Biochemist: The target is a PEP-CTERM sorting domain-containing protein from Gemmatimonas sp., possibly just one domain: QRHGADRLPPFSDGIAMQRMMTRLLALMLLSIGSTATVQAQTWNLASDFSNTNGGTSPWSYGFYTAGLSPSSFTAFSTYELRDGNRLATWYRGSNNVDPNIQKNVTTSAYLQPGTGITFNPGEVTFGPFLGPTVARWTAIQGGVFNISAMFQTVQTQNLAPNAYVYGNTQQWFSQTVTSTGVSWSSAGPVTLAANEWIDFVVWGNNHENKTTQVQATITAVPEPGAFVLVVTGLLGLGAAARRRQRV

The starting design is a 65-residue minibinder: MSRFPEEIDSALEFLRDHNDPDDLWQAVKDLQDDGIDFDAFGDDFEFPETEEEFDELLEEWERER

The two are predicted to dock like this:
């Protein structure tokens, strides 16, 4: 039996509990902070590709109706699986010759009969035609982002298309696409307000047979202030708990 | 020496190759109903507003290709 320890040094038991709680809170804060920094959000055109067009998704798939004019963006209305359920395809829906954005949703390379195009697993291709073909990423919540893209023709029969990147209505990149590919990255972090957008664009001046692989990645730059606020709040709760225990 | 912008020439060629001749104007109207602005293709080119004007454009286009 402890010499009046429970009665005489009840504060030493309370101090040990406060230290334990403080260490547990610190571990939780470190875990939360580490998880938050590890989980800085990334959007990728290929891995995010889905049957959702805008709305709850930051990705919209469509085309410009008025030449190279981001203000004329119009979302594709139709999604289907083509070529024996190998190519998930967004297109206009009025006929088969519309511009499209496709993904090979299988685990095997697919050599498409007739065109000679090989669609590799998980790759997204733009088939431009009447009007530029566009994947639009919308910053649903504002923030700071790093942006990169790569465009590579997968057709060999015709002139290479052009690739563009727009931030809202401003052209950031324009280049002829080659079979070895062309790449672009933002010059540094880019600040976007809520509902501002980035367009990844391929156009062959309305010539068919300009199918182009497109890769695009947007990565949010984490805000240290939010992490600091969470850590400070949890430490404050721990300090308040310790004060109540001592009283 | 064509007076046709590349974007228009390519669009007409495709439409002609993939539609019956009697359906070409309807195909154009369907694209316009989807919002395609043919006047935005090329500088100083005004796209026909009627089927008669479109048929005349096609005849000119065929002669000059």
């Amino acid at each position: 039996q402890r010499h009046g320890a429970d009665r005489l040094p009840p504060f030493s038991d309370g101090i040990a509990m406060q230290r334990m709680m403080t260490r547990l809170l610190a571990l939780m804060l470190l875990s939360i902070g580490s998880t938050a920094t590890v989980q800085a959000q990334t959007w990728n055109l290929a891995s995010d590709f889905s049957n959702t067009n805008g709305g709850t998704s930051p990705w919209s798939y469509g085309f410009y109706t008025a030449g190279l004019s981001p203000s004329s963006f119009t979302a594709f209305s139709t999604y289907e699986l083509r070529d024996g359920n190998r190519l998930a395809t967004w297109y206009r829906g009025s006929n088969n010759v519309d511009p499209n954005i496709q993904k090979n949703v299988t685990t095997s390379a697919y050599l498409q009969p007739g065109t000679g195009i090989t669609f590799n697993p998980g790759e997204v291709t733009f088939g431009p035609f009447l009007g530029p073909t566009v994947a639009r990423w919308t910053a649903i919540q504002g923030g700071v982002f790093n942006i990169s893209a790569m465009f590579q023709t997968v057709q060999t029969q015709n002139l290479a298309p052009n690739a563009y990147v727009y931030g809202n209505t401003q052209q950031w990149f324009s280049q002829t696409v080659t079979s070895t590919g062309v790449s672009w990255s933002s010059a540094g972090p880019v600040t976007l307000a809520a509902n501002e957008w980035i367009d990844f664009v391929v156009w062959g001046n309305n010539h068919e047979n300009k199918t182009t692989q497109v890769q695009a990645t947007i990565t949010a730059v984490p805000e240290p202030g939010a992490f600091v606020l969470v850590v400070t709040g949890l430490l404050g709760l721990g300090a308040a708990a310790r004060r109540r225990q001592r009283v | 020496m064509s007076r046709f912008p590349e974007e228009i020439d390519s669009a007409l060629e495709f439409l002609r190759d993939h539609n019956d001749p009697d359906d070409l104007w309807q195909a154009v109207k369907d694209l316009q109903d989807d919002g395609i602005d043919f006047d935005a293709f090329g500088d100083d080119f005004e796209f026909p507003e009627t089927e008669e004007e479109f048929d005349e454009l096609l005849e000119e286009w065929e002669r000059e290709r």

How does it sit?

Structural biologist: Its first helix lies along target loops, with E7 against the target's N205 and strand residue W203. The second helix reaches the target's R92 and L130, and the following loop meets its F63, T65, A66 and W203. All structures and binding changes here come from a model's predictions for each variant, not from measurement.

Biochemist: Is the F14D, H18N design an upgrade or a downgrade for binding?

Structural biologist: Both first-helix residues rest on the target's V97, and F14 also meets its F129 and E208. The prediction is a large downgrade, with no reliable pose. Aspartate may be repelled by E208, but the mutations' effects can't be separated.

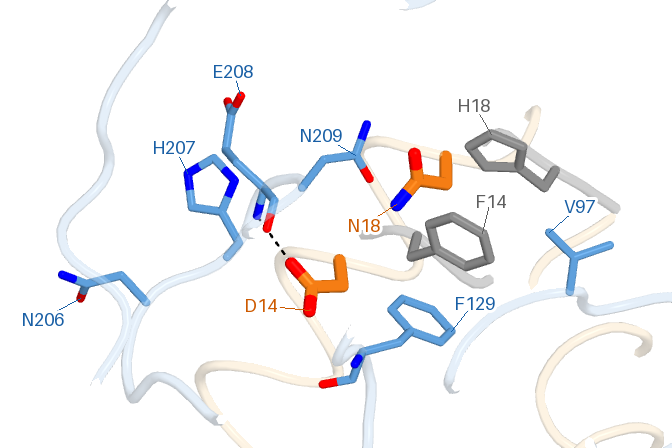
F14D and H18N, with old side chains gray, new ones orange and target residues, including V97, F129 and E208, blue. In every panel, a dashed line is a polar contact in that particular model; the discussion ignores those that don't recur across predictions.

Biochemist: Before I order D34T, does it hurt binding?

Structural biologist: D34, on the second helix, forms a salt bridge with the target's R92, though near its like-charged D98. Yes, predicted binding suffers badly. The model can't settle on a placement, probably because neutral threonine forfeits the charge pairing.

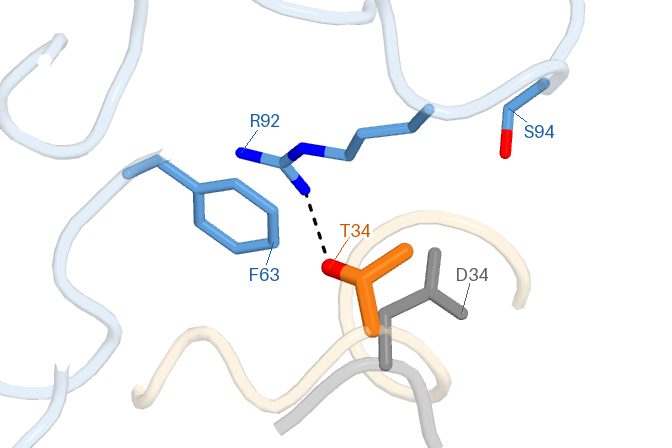
D34T beside the target's F63, R92 and S94.

Biochemist: Suppose someone swapped in A11Y. Would that be an upgrade?

Structural biologist: A11, on the first helix, just brushes the target's L130 and N206. No, a steep predicted downgrade, without a dependable pose. There may be too little room for a tyrosine ring.

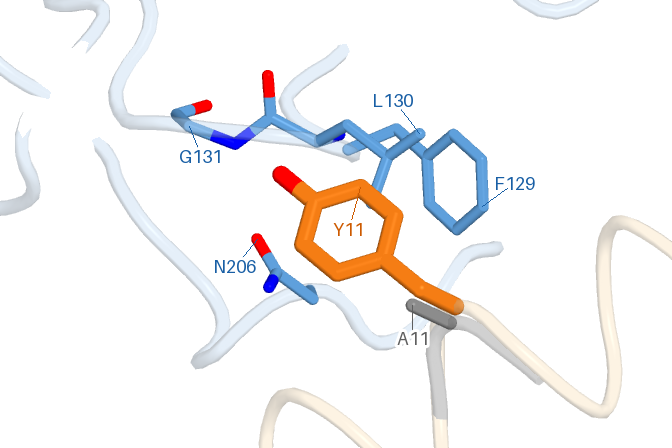
A11Y laid onto the parent's pose, near the target's F129, L130 and N206.

Biochemist: Give a verdict on A27Q with L31A: tighter, looser or the same?

Structural biologist: On the second helix, A27 has no lasting target contact, while L31 leans on the target's L130. Tighter, the model says, so this becomes the parent. Q27 grazes the target's N95 and N96, and A31 hardly reaches L130. Such light contacts don't explain the gain, and neither mutation can be credited alone.

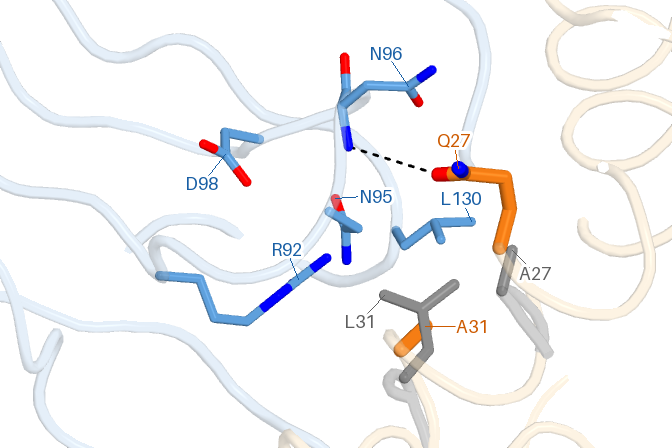
A27Q and L31A with the target's N95, N96 and L130.

Biochemist: What does D9Y do to affinity?

Structural biologist: D9 sits on the first helix without consistently touching the target. The mutation sharply reduces predicted affinity and leaves the placement uncertain. The contacts offer no explanation.

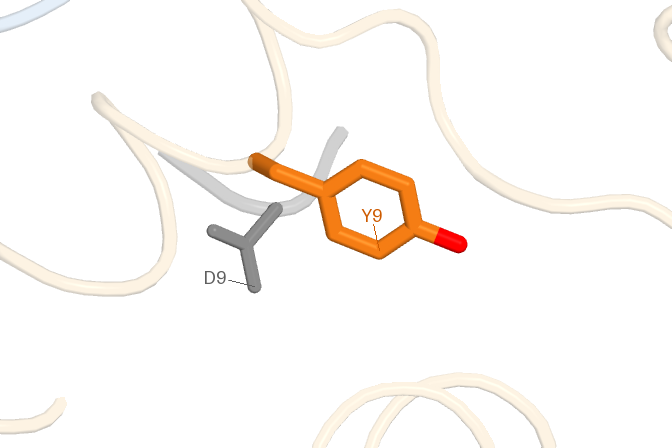
D9Y, with no target residue close enough to draw.

Biochemist: Is N19S with I36H an upgrade or a downgrade?

Structural biologist: Both are in loops, N19 with no regular partner and I36 against the target's F63. A large predicted downgrade, with no convincing pose. More polar histidine may suit that aromatic surface poorly, though N19S could contribute.

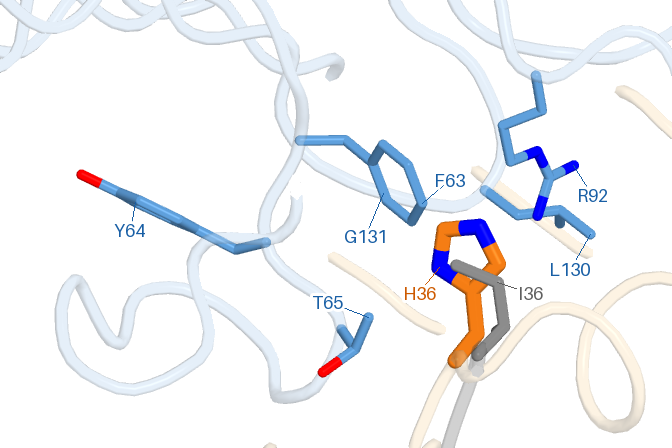
I36H near the target's F63, R92 and L130.

Biochemist: Before F38H goes on the order sheet, does it hurt?

Structural biologist: F38, in the loop after the second helix, only skims the target's L130. Yes, modelled binding suffers greatly, and no clear pose emerges. Perhaps the hydrophobic ring supports the binder's loop, since so faint a contact hardly explains the loss.

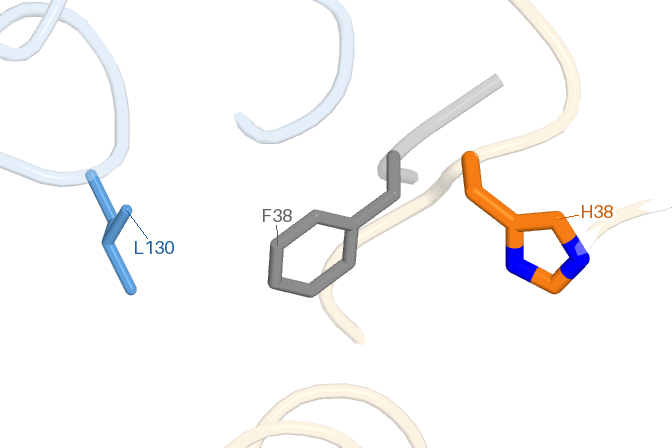
F38H laid onto the parent's pose, beside the target's L130.

Biochemist: Would swapping in S10N be an upgrade?

Structural biologist: S10, on the first helix, lies against the target's N206 and H207, hydrogen bonding to the latter. Yes, a predicted upgrade, and the new parent. N10 still touches both, but bonds instead to the target's N205 backbone, which its longer amide side chain plausibly reaches better. Elsewhere, I36 gains packing with the target's L130, and F41 with its G67.

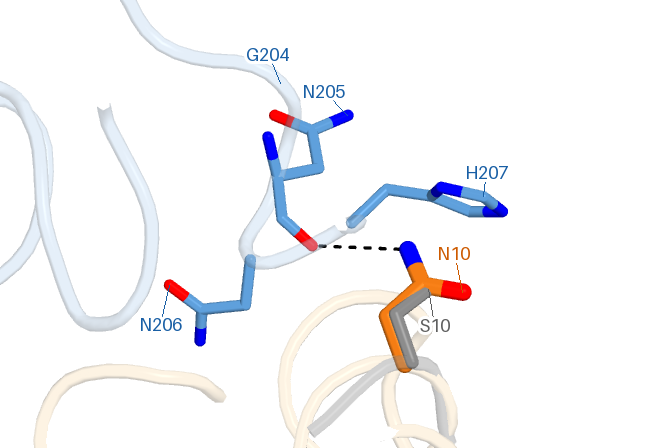
S10N with the target's N205, N206 and H207.

Biochemist: Your verdict on G35N: tighter, looser or the same?

Structural biologist: G35 directly follows the second helix and, in this parent, lightly touches the target's T65. Far looser by prediction, with the pose unresolved. The turn may need backbone angles that glycine adopts most easily.

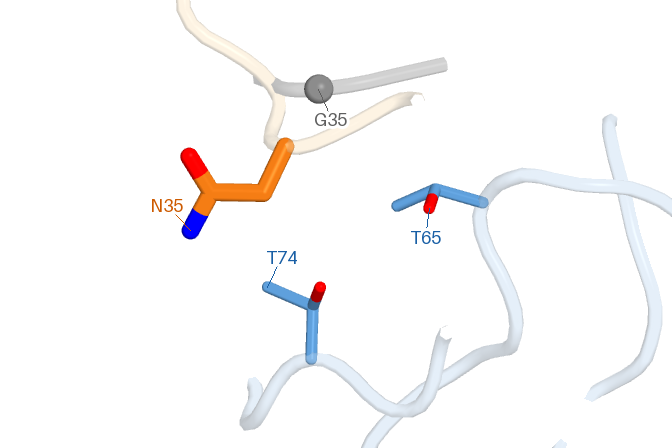
G35N laid onto the parent's pose, near the target's T65 and T74.

Biochemist: What does F14T do to affinity?

Structural biologist: F14 still rests on the target's V97, F129 and E208. The mutation raises predicted affinity and is carried forward. T14 keeps those partners, while H18 regains the target's V97 and N19 hydrogen bonds to its N96. A smaller side chain may let the helix settle closer, without the charge aspartate would put beside E208.

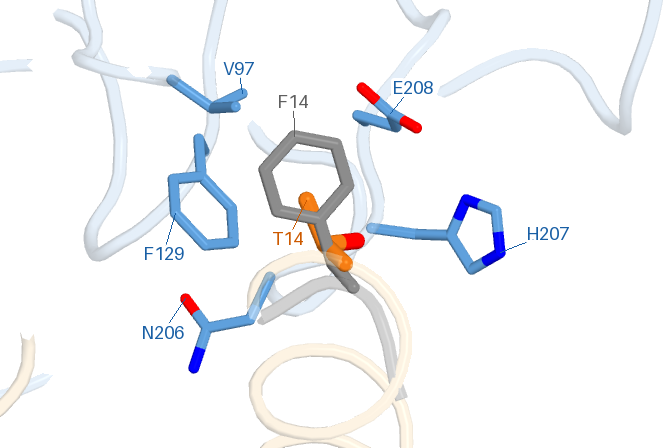
F14T with the target's V97, F129 and E208.

Biochemist: Is the L15T, F41Q design an upgrade or a downgrade?

Structural biologist: L15, on the first helix, contacts the target's F129, and loop residue F41 nestles among its G67, L130, W203 and N206. A major computed downgrade, with no trustworthy placement. Both mutations put polar groups at hydrophobic contacts, so either could be responsible.

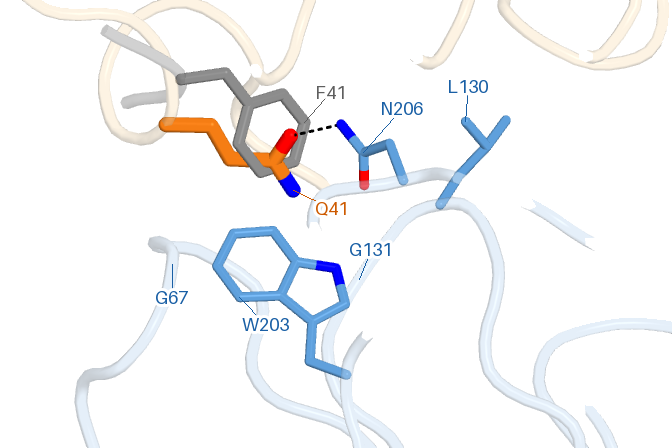
F41Q among the target's G67, L130, W203 and N206.

Biochemist: Before I order F41N alone, does it hurt binding?

Structural biologist: That replaces the same ring, leaving L15 intact. Yes, predicted binding suffers severely. N41 scarcely reaches the target's G67 and W203, while N19 loses its bond to the target's N96 and I36 its packing with L130. The ring seems to anchor the wider interface in a way that small, polar asparagine can't.

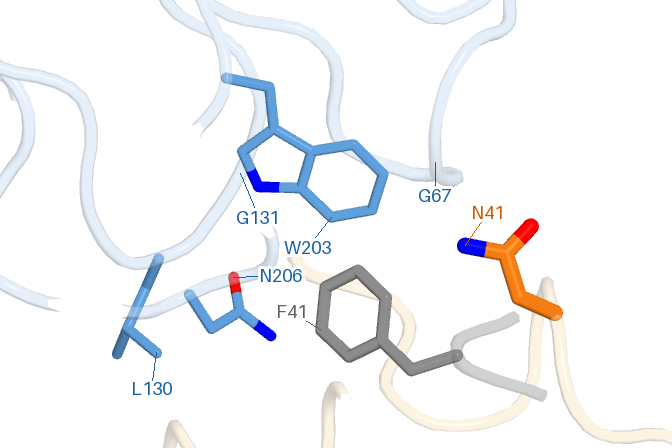
F41N with the target's G67, L130 and W203.

Biochemist: Suppose someone swapped in N10L and F38L. An upgrade?

Structural biologist: N10 bonds to the target's N205 backbone, and F38 now sits against its L130. No, a large predicted downgrade, lacking a reliable pose. Leucine's side chain can't make that bond, though losing the F38 ring may also matter.

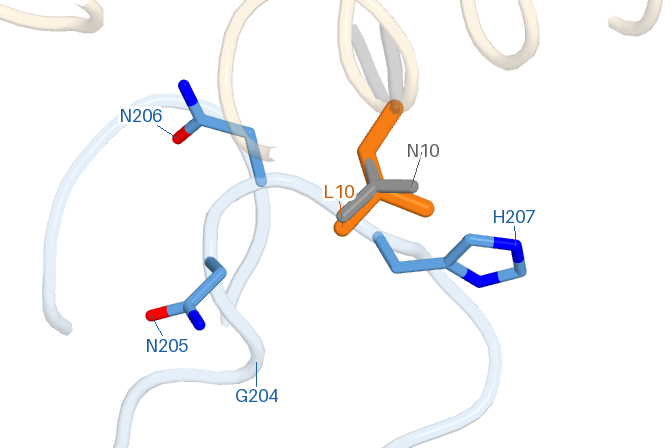
N10L laid onto the parent's pose, near the target's N205, N206 and H207.

Biochemist: And N10F: tighter, looser or the same?

Structural biologist: Here only N10 changes, with its backbone partner N205 and its packing against the target's N206 and H207. Much looser in the model, with no settled placement. Serine and asparagine both hydrogen bond here, so this loop probably prefers a compact polar partner to a hydrophobic ring.

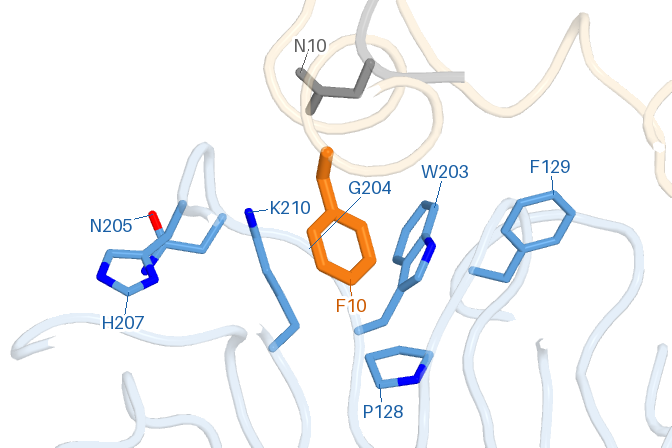
N10F with the target's F129, W203, N205 and H207.

Biochemist: What does D34S do to affinity?

Structural biologist: D34 now presses against the target's R92, keeping the salt bridge, and hydrogen bonds to its S94. Expected affinity falls steeply, and the pose is uncertain. As with threonine, a hydroxyl apparently can't replace the negative charge.

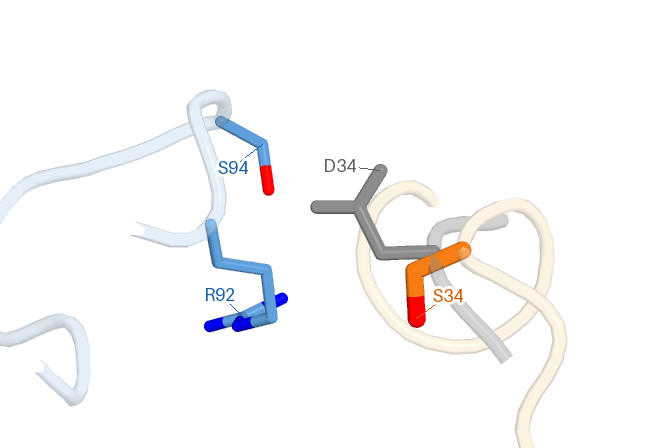
D34S laid onto the parent's pose, beside the target's R92 and S94.

Biochemist: Is D30I an upgrade or a downgrade?

Structural biologist: D30, on the second helix, merely grazes the target's R92 and S94. Neither; it's a predicted sideways move, so the parent stays. I30 rests on S94 and I36 picks up R92, suggesting that extra packing here adds little.

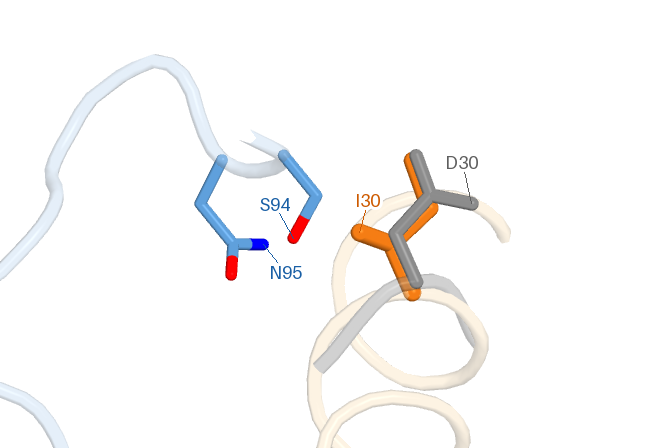
D30I beside the target's S94 and N95.

Biochemist: Which design comes out best?

Structural biologist: The one carrying S10N, F14T, A27Q and L31A: MSRFPEEIDNALETLRDHNDPDDLWQQVKDAQDDGIDFDAFGDDFEFPETEEEFDELLEEWERER

Its predicted binding is far better than the starting design's, and the model is confident of the interface.

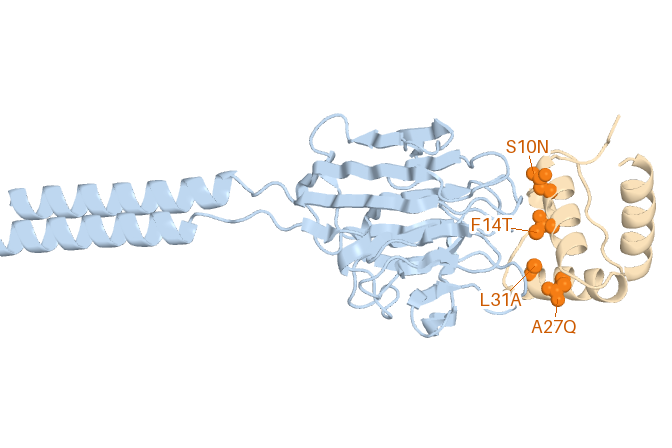
The whole final complex, target pale blue and binder pale orange, with side chains that differ from the start as orange spheres.

Biochemist: So what does this target want from a binder?

Structural biologist: The predictions favor an aromatic anchor at binder position 41 against the target's L130 and W203, and aspartate at 34 paired with its R92. On the first helix, they favor asparagine at 10 for the target's N205 backbone, and small, neutral threonine at 14 against its V97, F129 and E208. Hydrophobic residues at 15, 36 and 38 cover the target's F129, F63 and L130, though the evidence for 15 and 36 comes from paired mutations.

They also favor keeping the binder's A11 small, G35 as glycine and, for unclear reasons, D9. They disfavor tyrosine at 9 or 11, hydrophobic bulk at 10, losing the charge at 34, and polar replacements for the rings at 38 and 41.